Sequence changes in an antibody Fv modelled against a nematode protein

The target was a Lactamase_B domain-containing protein from Rhabditida, possibly a single domain of it.

Target sequence: MRAARIYRPYRKLSPHIEVWKTPGHTQHDLSVLVHDVASYGTMAIVGDLIPSEALISEKRDALDEESVWDSAIKRQNANLIICMADWIVPGHGQPFRVLPHYRQKAGCTRLLAQRHNAVKI

Starting Fv, with VH and VL each numbered sequentially: VH: QVQLVQSGAEVKKPGASVKLSCKASGYTSTNYDIHWVRQAPGQSLEWLGWIDLEEGTTQYSQKFQDRVTITRDTSARTSYMELSSLRSGDTAVYFCARSSGSKVDETLYYWGKGTLVTVSS VL: DIQMTQSPDSLAVSLGERATINCKSSQSLSEQIPPDFGLAWYQQKPGQPPKVLIYWASIRYSGVPDRFSASGSGTDFTLTISSLQAADVAVYYCHQSYSEPWTFGQGTKVEIK

Predicted starting complex, target first:
Amino acid sequence: MRAARIYRPYRKLSPHIEVWKTPGHTQHDLSVLVHDVASYGTMAIVGDLIPSEALISEKRDALDEESVWDSAIKRQNANLIICMADWIVPGHGQPFRVLPHYRQKAGCTRLLAQRHNAVKI
Amino acid sequence: QVQLVQSGAEVKKPGASVKLSCKASGYTSTNYDIHWVRQAPGQSLEWLGWIDLEEGTTQYSQKFQDRVTITRDTSARTSYMELSSLRSGDTAVYFCARSSGSKVDETLYYWGKGTLVTVSS
Amino acid sequence: DIQMTQSPDSLAVSLGERATINCKSSQSLSEQIPPDFGLAWYQQKPGQPPKVLIYWASIRYSGVPDRFSASGSGTDFTLTISSLQAADVAVYYCHQSYSEPWTFGQGTKVEIK
């Protein structure tokens, strides 16, 4: 795995609210996961880690390497969020539901199997 | 509001199998784990395994992995636990439980009422 | 496997007095970052499922009275009831979810003296 992979939240504010370090667009990006939201499940507020649904659904090269800190780390962290969330609030555009084929493309079976392993930063 | 509704009590003879159910209600999301935990009369709690309700990935306690099978029906938001080759030492209350929807917080915040399984000749 | 050993097995405490329950793990539950979020405390009354009191070693679950507190890290963990009430008569379990299989302590029965 590339450097700085994180399997654990940076902060656990409550049983339902977690802050995750998700660098990629910048070196210091954070994402917020809110669990057990009525009608929605887990919502992830991700900013420009995932600028829009089109990044995921249309296979664009929306990860402009000239405008991002590290495109490979950004992709890894975006995939981890896709595997943990039911809904995503992107940097630009409307909240969207995480569809099963988004998770399939992200490789969630492999990623979730690794969640119980310690990862040192 | 999360509720875990478990199937009714069972009486079984040694050598039989039992299949218990646990239905999660209150949310449309299935992106979380259901854990199975048992408690023999007067004894502590003993973890049997978990299943990811969405993906179907499982982990079993090594002690039970030859006799326990945990399955799910994602559309019914239901997990099943089957224990085979029953013996009197399997008499216990069998609980299902889940975390807050976080994939990395395994604290068991929500518990079913439990299902008594009695194994006797 | 990580064994969780509680002490004492049972504890009789007068109403209003302090009750202290210890839990020791056979292996460290620490990670570099974040804290020991694999350690929790549960209360169980007869005929009921367990209910969570403390998660992540020290954080009180919503609705749990502030007379309950917990601390510890590594291998040594403590649950304290600062002023025992009748409603606190129960069995208390520590639980680790740091390494599979998840394991519970053997339980501590708390009674009124």

All structures and all effects of sequence changes were inferred from computer predictions, not measured.

Design 1 changed VH Gly101 to Ser, VL Glu31 to Lys and VL Tyr98 to Phe. It was predicted to bind much more weakly than its parent, the starting Fv. No reliable complex emerged, so only the old contacts offered clues. VH Gly101 had grazed target His35, Asp36 and Thr42, where a side chain might not fit. VL Glu31 had rested against target Arg8, which a lysine could repel, and VL Tyr98 had only brushed that arginine.

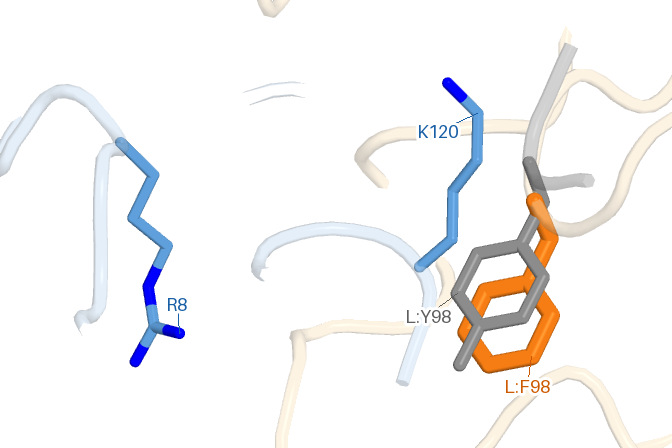
VL Tyr98 to Phe near target Arg8 and Lys120, with the old side chain gray, the new one orange and target residues blue. In every panel, a dashed line is a polar contact in that particular model; the description keeps to bonds found in a majority of the models.

Design 2 changed VH Asp33 to Trp, Lys103 to Gln and Asp105 to Asn. Predicted binding was weaker, and the Fv could not be placed with confidence. In the parent, VH Asp33 lay at the edge of target Arg115, while VH Lys103 packed against target Leu112 and Arg115. VH Asp105 formed a salt bridge with target Lys12, which a neutral asparagine cannot do. That loss was a plausible cause, as was the bulk of the tryptophan.

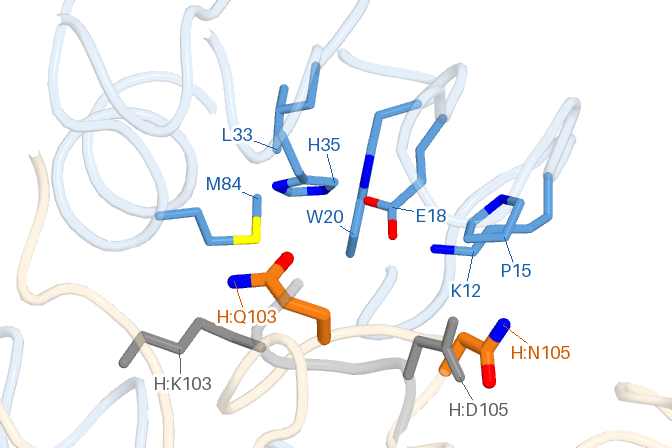
VH Lys103 to Gln and Asp105 to Asn, overlaid on the parent's pose, near target Lys12, Glu18, Trp20 and Met84.

In design 3, VH Glu54 to Asn was paired with VH Ser102 to Gln. The model predicted much weaker binding and left the pose uncertain. VH Glu54 had made no consistent contact, whereas VH Ser102, in CDR-H3, had hydrogen bonded to target Glu18 and packed against target His35. Glutamine can also hydrogen bond, but may have been too long for this spot.

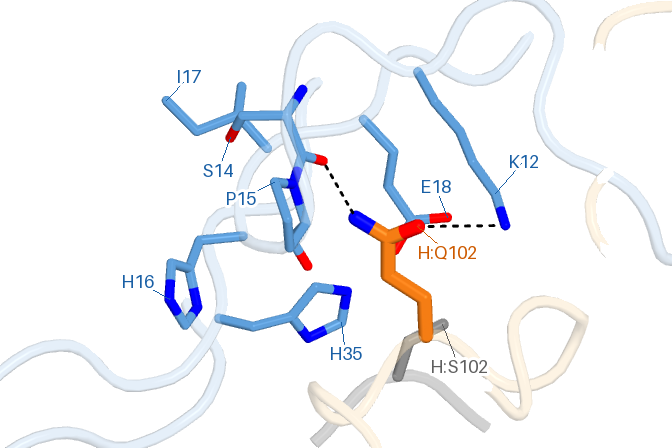
VH Ser102 to Gln, with target residues including His16, Glu18 and His35.

Design 4 combined VH Ser29 to Asn, Val104 to Trp and Asp105 to Glu, and was predicted to bind about as tightly as the parent. VH Asn29 kept the serine's hydrogen bond to target Asp86, and VH Glu105 kept the salt bridge to target Lys12. VH Val104 had packed against target Pro9 and Trp20; the tryptophan covered Tyr10, Trp20, Met84 and Arg115, a patch offering much nonpolar surface. The Fv shifted, gaining a salt bridge from VH Asp52 to target Arg115 but losing the backbone hydrogen bond from VH Lys103 to that residue. Gains and losses may have cancelled, and the parent was retained.

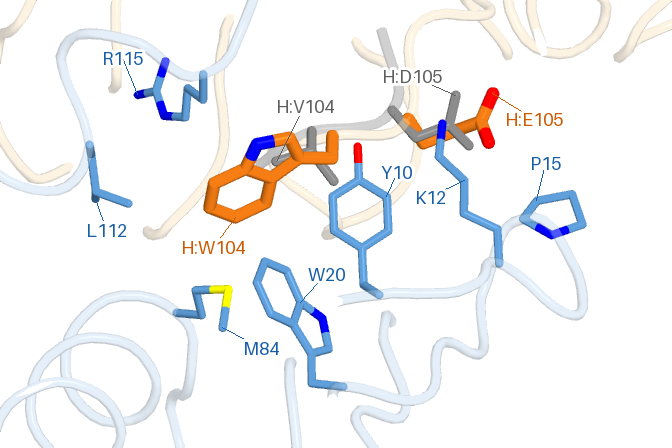
VH Val104 to Trp and Asp105 to Glu, with target Tyr10, Lys12, Trp20, Met84 and Arg115.

Design 5 changed VH Tyr27 to Leu, Ser100 to Arg and Ser102 to Tyr. Binding was predicted to be far weaker, with no dependable pose. VH Tyr27 had lain against target Asp36, and the two serines had hydrogen bonded to the backbone of target Pro15 and to Glu18, respectively. Large replacements for both serines may have crowded CDR-H3, consistent with design 3.

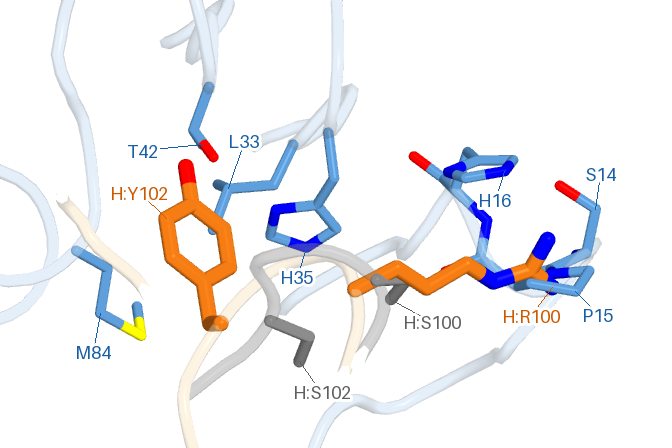
VH Ser100 to Arg and Ser102 to Tyr, superimposed on the parent's pose, near target Pro15, His16 and His35.

With VH Asp52 to Leu and VH Tyr110 to Asn, design 6 was predicted to bind much more weakly. Its position on the target was unresolved. VH Tyr110 had hydrogen bonded to target His16, a distance asparagine might not span. VH Asp52 had no regular partner in the parent, but leucine ruled out the salt bridge seen in design 4.

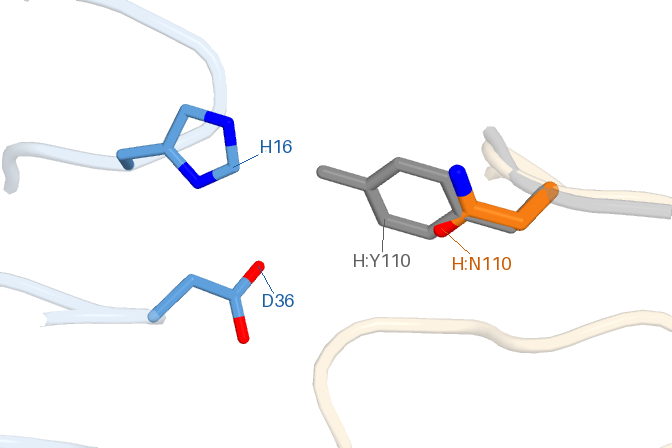
VH Tyr110 to Asn, placed on the parent's pose, beside target His16 and Asp36.

Design 7 changed VH Asp105 to Glu and VL Glu31 to Gln. It was predicted to bind much more tightly and became the parent. The longer acid preserved the salt bridge to target Lys12, while VL Gln31 hydrogen bonded to target Arg8, where the glutamate had only packed. VH Asn31 also gained a hydrogen bond to the backbone of target Cys83, although some packing against target Pro9, Ser14 and Pro15 disappeared. The new hydrogen bonds may have helped, but neither change was tested alone.

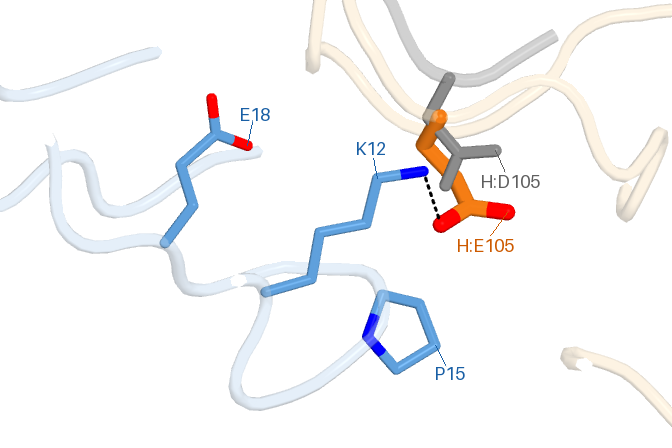
VH Asp105 to Glu, with target Lys12, Pro15 and Glu18.

Design 8 introduced VH Gly101 to Leu, VH Glu106 to Gln and VL Gln31 to Phe. Predicted binding fell sharply, and no trustworthy complex was obtained. The changes removed the salt bridge from VH Glu106 to target Lys120 and the side chain that had hydrogen bonded to target Arg8. The backbone of VH Gly101 had hydrogen bonded to target Asp36, a close approach that leucine, like serine earlier, might obstruct.

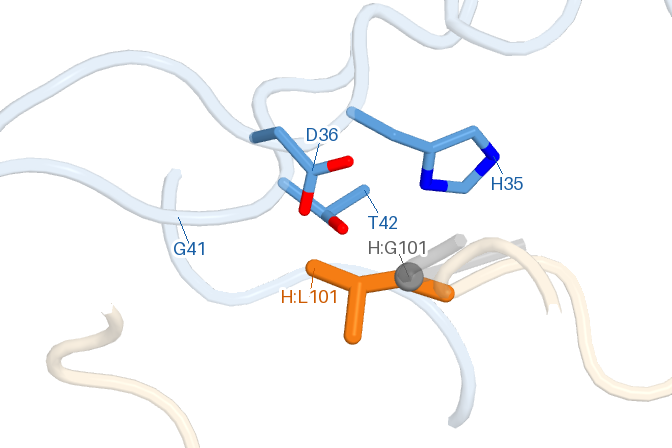
VH Gly101 to Leu, with target His35, Asp36, Gly41 and Thr42.

Design 9 placed leucine at VH Gln59, VL Ile33 and VL Tyr55, and was predicted to bind more weakly. VH Leu59 packed against target His116, which the glutamine had only skimmed, but VL Leu33 lost the isoleucine's contact with target Arg8. At the framework position VL 55, leucine kept the contact with target Pro15 and added Lys12. The pose moved, and VH Tyr109 replaced VH Ser100 in hydrogen bonding to the Pro15 backbone. These exchanges did not clearly explain the outcome.

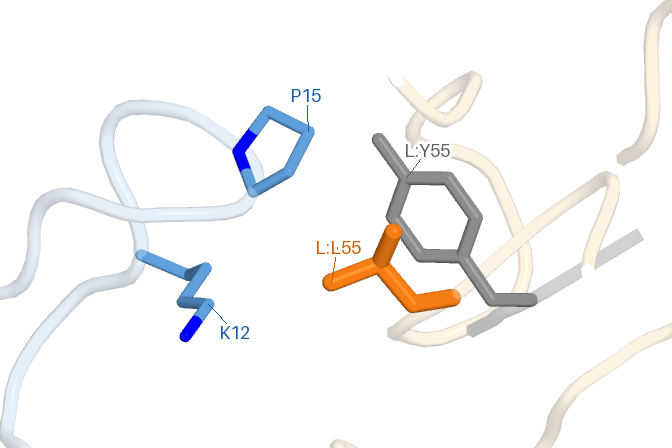
VL Tyr55 to Leu, beside target Lys12 and Pro15.

Design 10 changed VH Tyr110 to Ser and VL Tyr55 to Arg. Much weaker binding was predicted, without a convincing pose. VH Tyr110 had been only marginally in contact with target His16 in this parent, so its ring may also have supported the Fv itself. VL Tyr55 had packed against target Pro15, a nonpolar partner probably less suited to arginine.

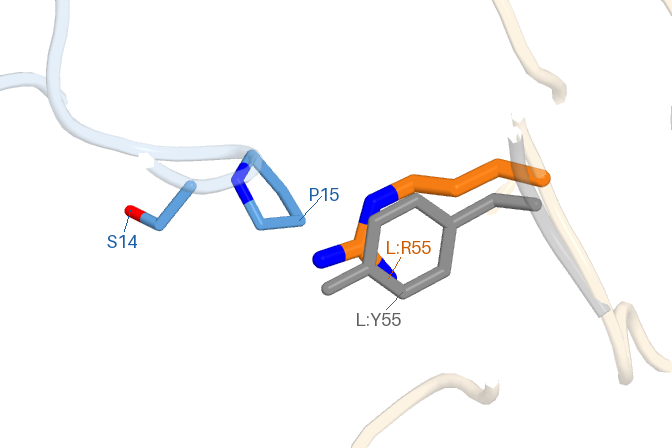
VL Tyr55 to Arg, overlaid on the parent's pose, near target Ser14 and Pro15.

Design 11 carried VH Ser29 to Tyr, VH Asp33 to Glu and VL Pro35 to Thr. It was predicted to bind far more weakly. VH Tyr29 spread over target Ser39, Tyr40, Gly41 and Asp86, exchanging the hydrogen bond to Asp86 for one to Trp87. VH Glu33 kept the aspartate's salt bridge to target Arg115, while VL Thr35 lost the proline's light contacts with target Arg8 and Lys12. The Fv shifted, and VL Tyr55 left target Pro15. The larger side chain at VH 29 may have displaced the Fv, or losing the proline may have loosened CDR-L1.

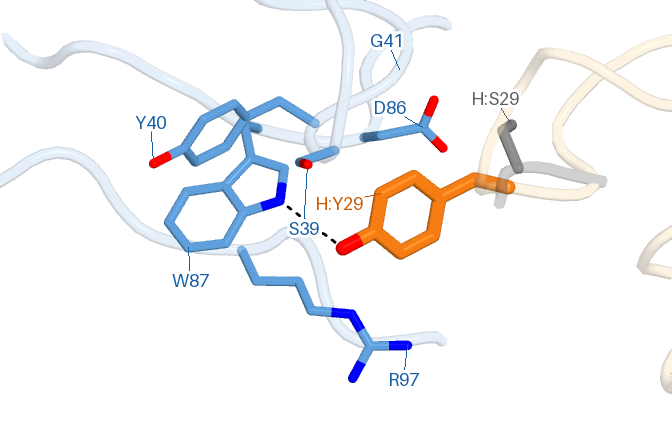
VH Ser29 to Tyr, with target Ser39, Tyr40, Gly41, Asp86 and Trp87.

Design 12 changed VH Glu105 to Asp, VH Tyr109 to Ala and VL Gln31 to Glu. The model predicted tighter binding, making this the new parent. VH Asp105 held the salt bridge to target Lys12 despite lying near the like-charged Glu18. VH Ala109 gave up the tyrosine's packing against target Pro15, and VL Glu31 lost the hydrogen bond to target Arg8. Elsewhere, VH Ser102 moved its packing from target His35 to Met84, VH Val104 took over target Leu112 from VH Lys103, and VH His35 met target His116. Two of the changes reversed design 7, leaving VH Ala109 as the only difference from the starting Fv. Removing the ring may have let CDR-H3 settle into a better fit.

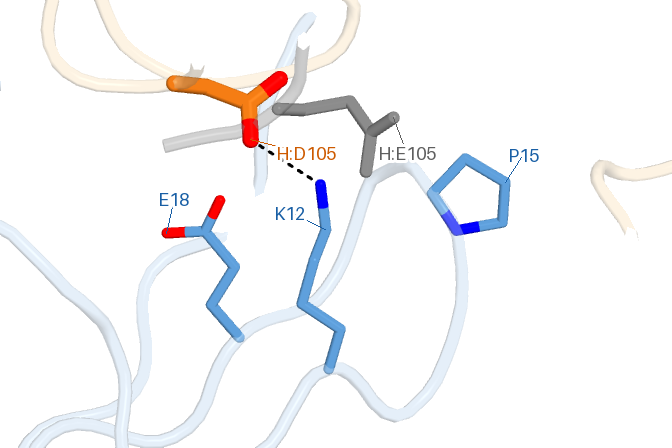
VH Glu105 to Asp, with target Lys12, Pro15 and Glu18.

Design 13 changed VH Glu55 to Thr, VL Gln32 to Asn and VL Pro34 to Asp. It was predicted to bind much more weakly, and its pose was indeterminate. VH Glu55 had hydrogen bonded to target Thr109, perhaps beyond a threonine's reach. The two VL residues had only grazed target Arg5 and Pro9, respectively, although the proline may have shaped its loop.

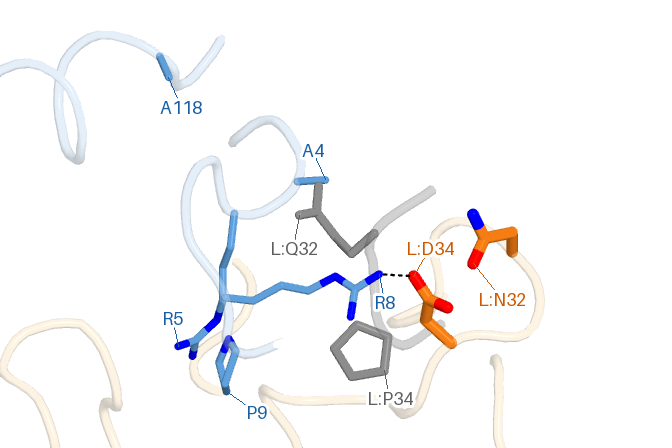
VL Pro34 to Asp and Gln32 to Asn, near target Arg5, Arg8 and Pro9.

Design 14 changed VH Tyr32 to Phe, VH Val104 to Ile and VL Glu100 to Asp. Predicted binding weakened greatly, with no well-defined complex. Phenylalanine lacked the hydroxyl through which VH Tyr32 could hydrogen bond to target Asp36 and Thr42. VL Glu100 had packed against target His116 and Asn117, and VH Val104 against target Tyr7, Trp20, Met84, Leu112 and Arg115. Since tryptophan had been tolerated at VH 104 in a shifted pose, size alone was a doubtful explanation.

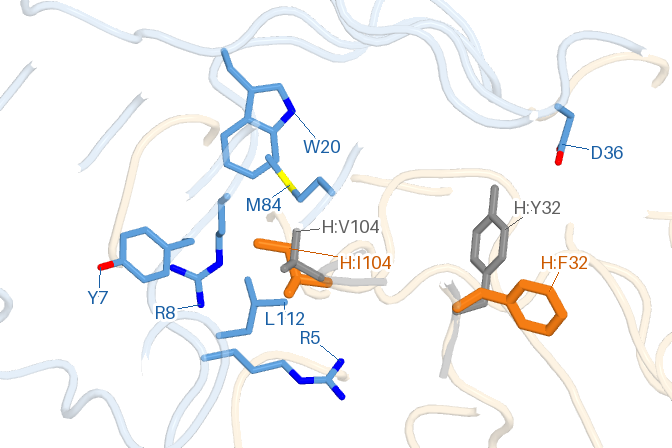
VH Val104 to Ile and Tyr32 to Phe, with target Tyr7, Trp20, Asp36, Met84 and Leu112.

Design 12 was the best overall. With the single net change of VH Tyr109 to Ala, it had a confidently modelled interface and was predicted to bind much more tightly than the starting Fv.

Final sequence: VH: QVQLVQSGAEVKKPGASVKLSCKASGYTSTNYDIHWVRQAPGQSLEWLGWIDLEEGTTQYSQKFQDRVTITRDTSARTSYMELSSLRSGDTAVYFCARSSGSKVDETLAYWGKGTLVTVSS VL: DIQMTQSPDSLAVSLGERATINCKSSQSLSEQIPPDFGLAWYQQKPGQPPKVLIYWASIRYSGVPDRFSASGSGTDFTLTISSLQAADVAVYYCHQSYSEPWTFGQGTKVEIK

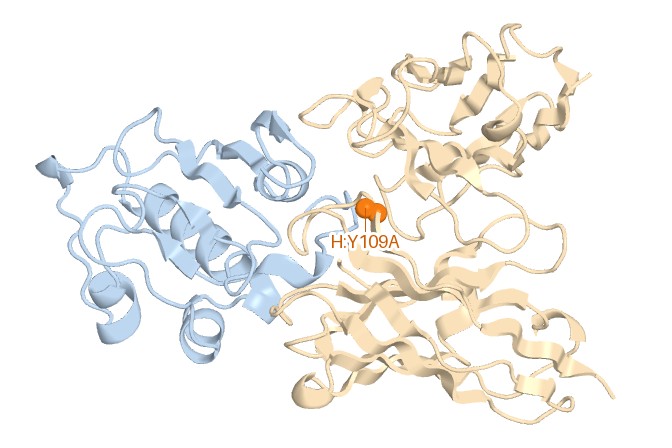
The final complex, with the target pale blue, the Fv pale orange and the changed side chain as orange spheres.

The predictions favored a nonpolar residue at VH 104, against the target patch around Trp20 and Met84, and a small one at VH 109. Acids met the target's basic residues: Asp or Glu at VH 105 for Lys12, VH Asp33 and Asp52 for Arg115, VH Glu54 for Arg103 and VH Glu106 for Arg8. Target Asp36 was held by VH Arg98, Tyr32 and Tyr110, and target Asp86 by a small polar residue at VH 29. Aromatic side chains supplied packing, with VH Trp50 and VL Trp102 on target His116 and VL Tyr55, Trp56 and Tyr61 along target Pro9 to Pro15. Although these changes were tested only in combination, the predictions argued against enlarging VH Gly101 or Ser102, neutralizing the acids, or replacing VH Tyr32, VH Tyr110 or VL Tyr55.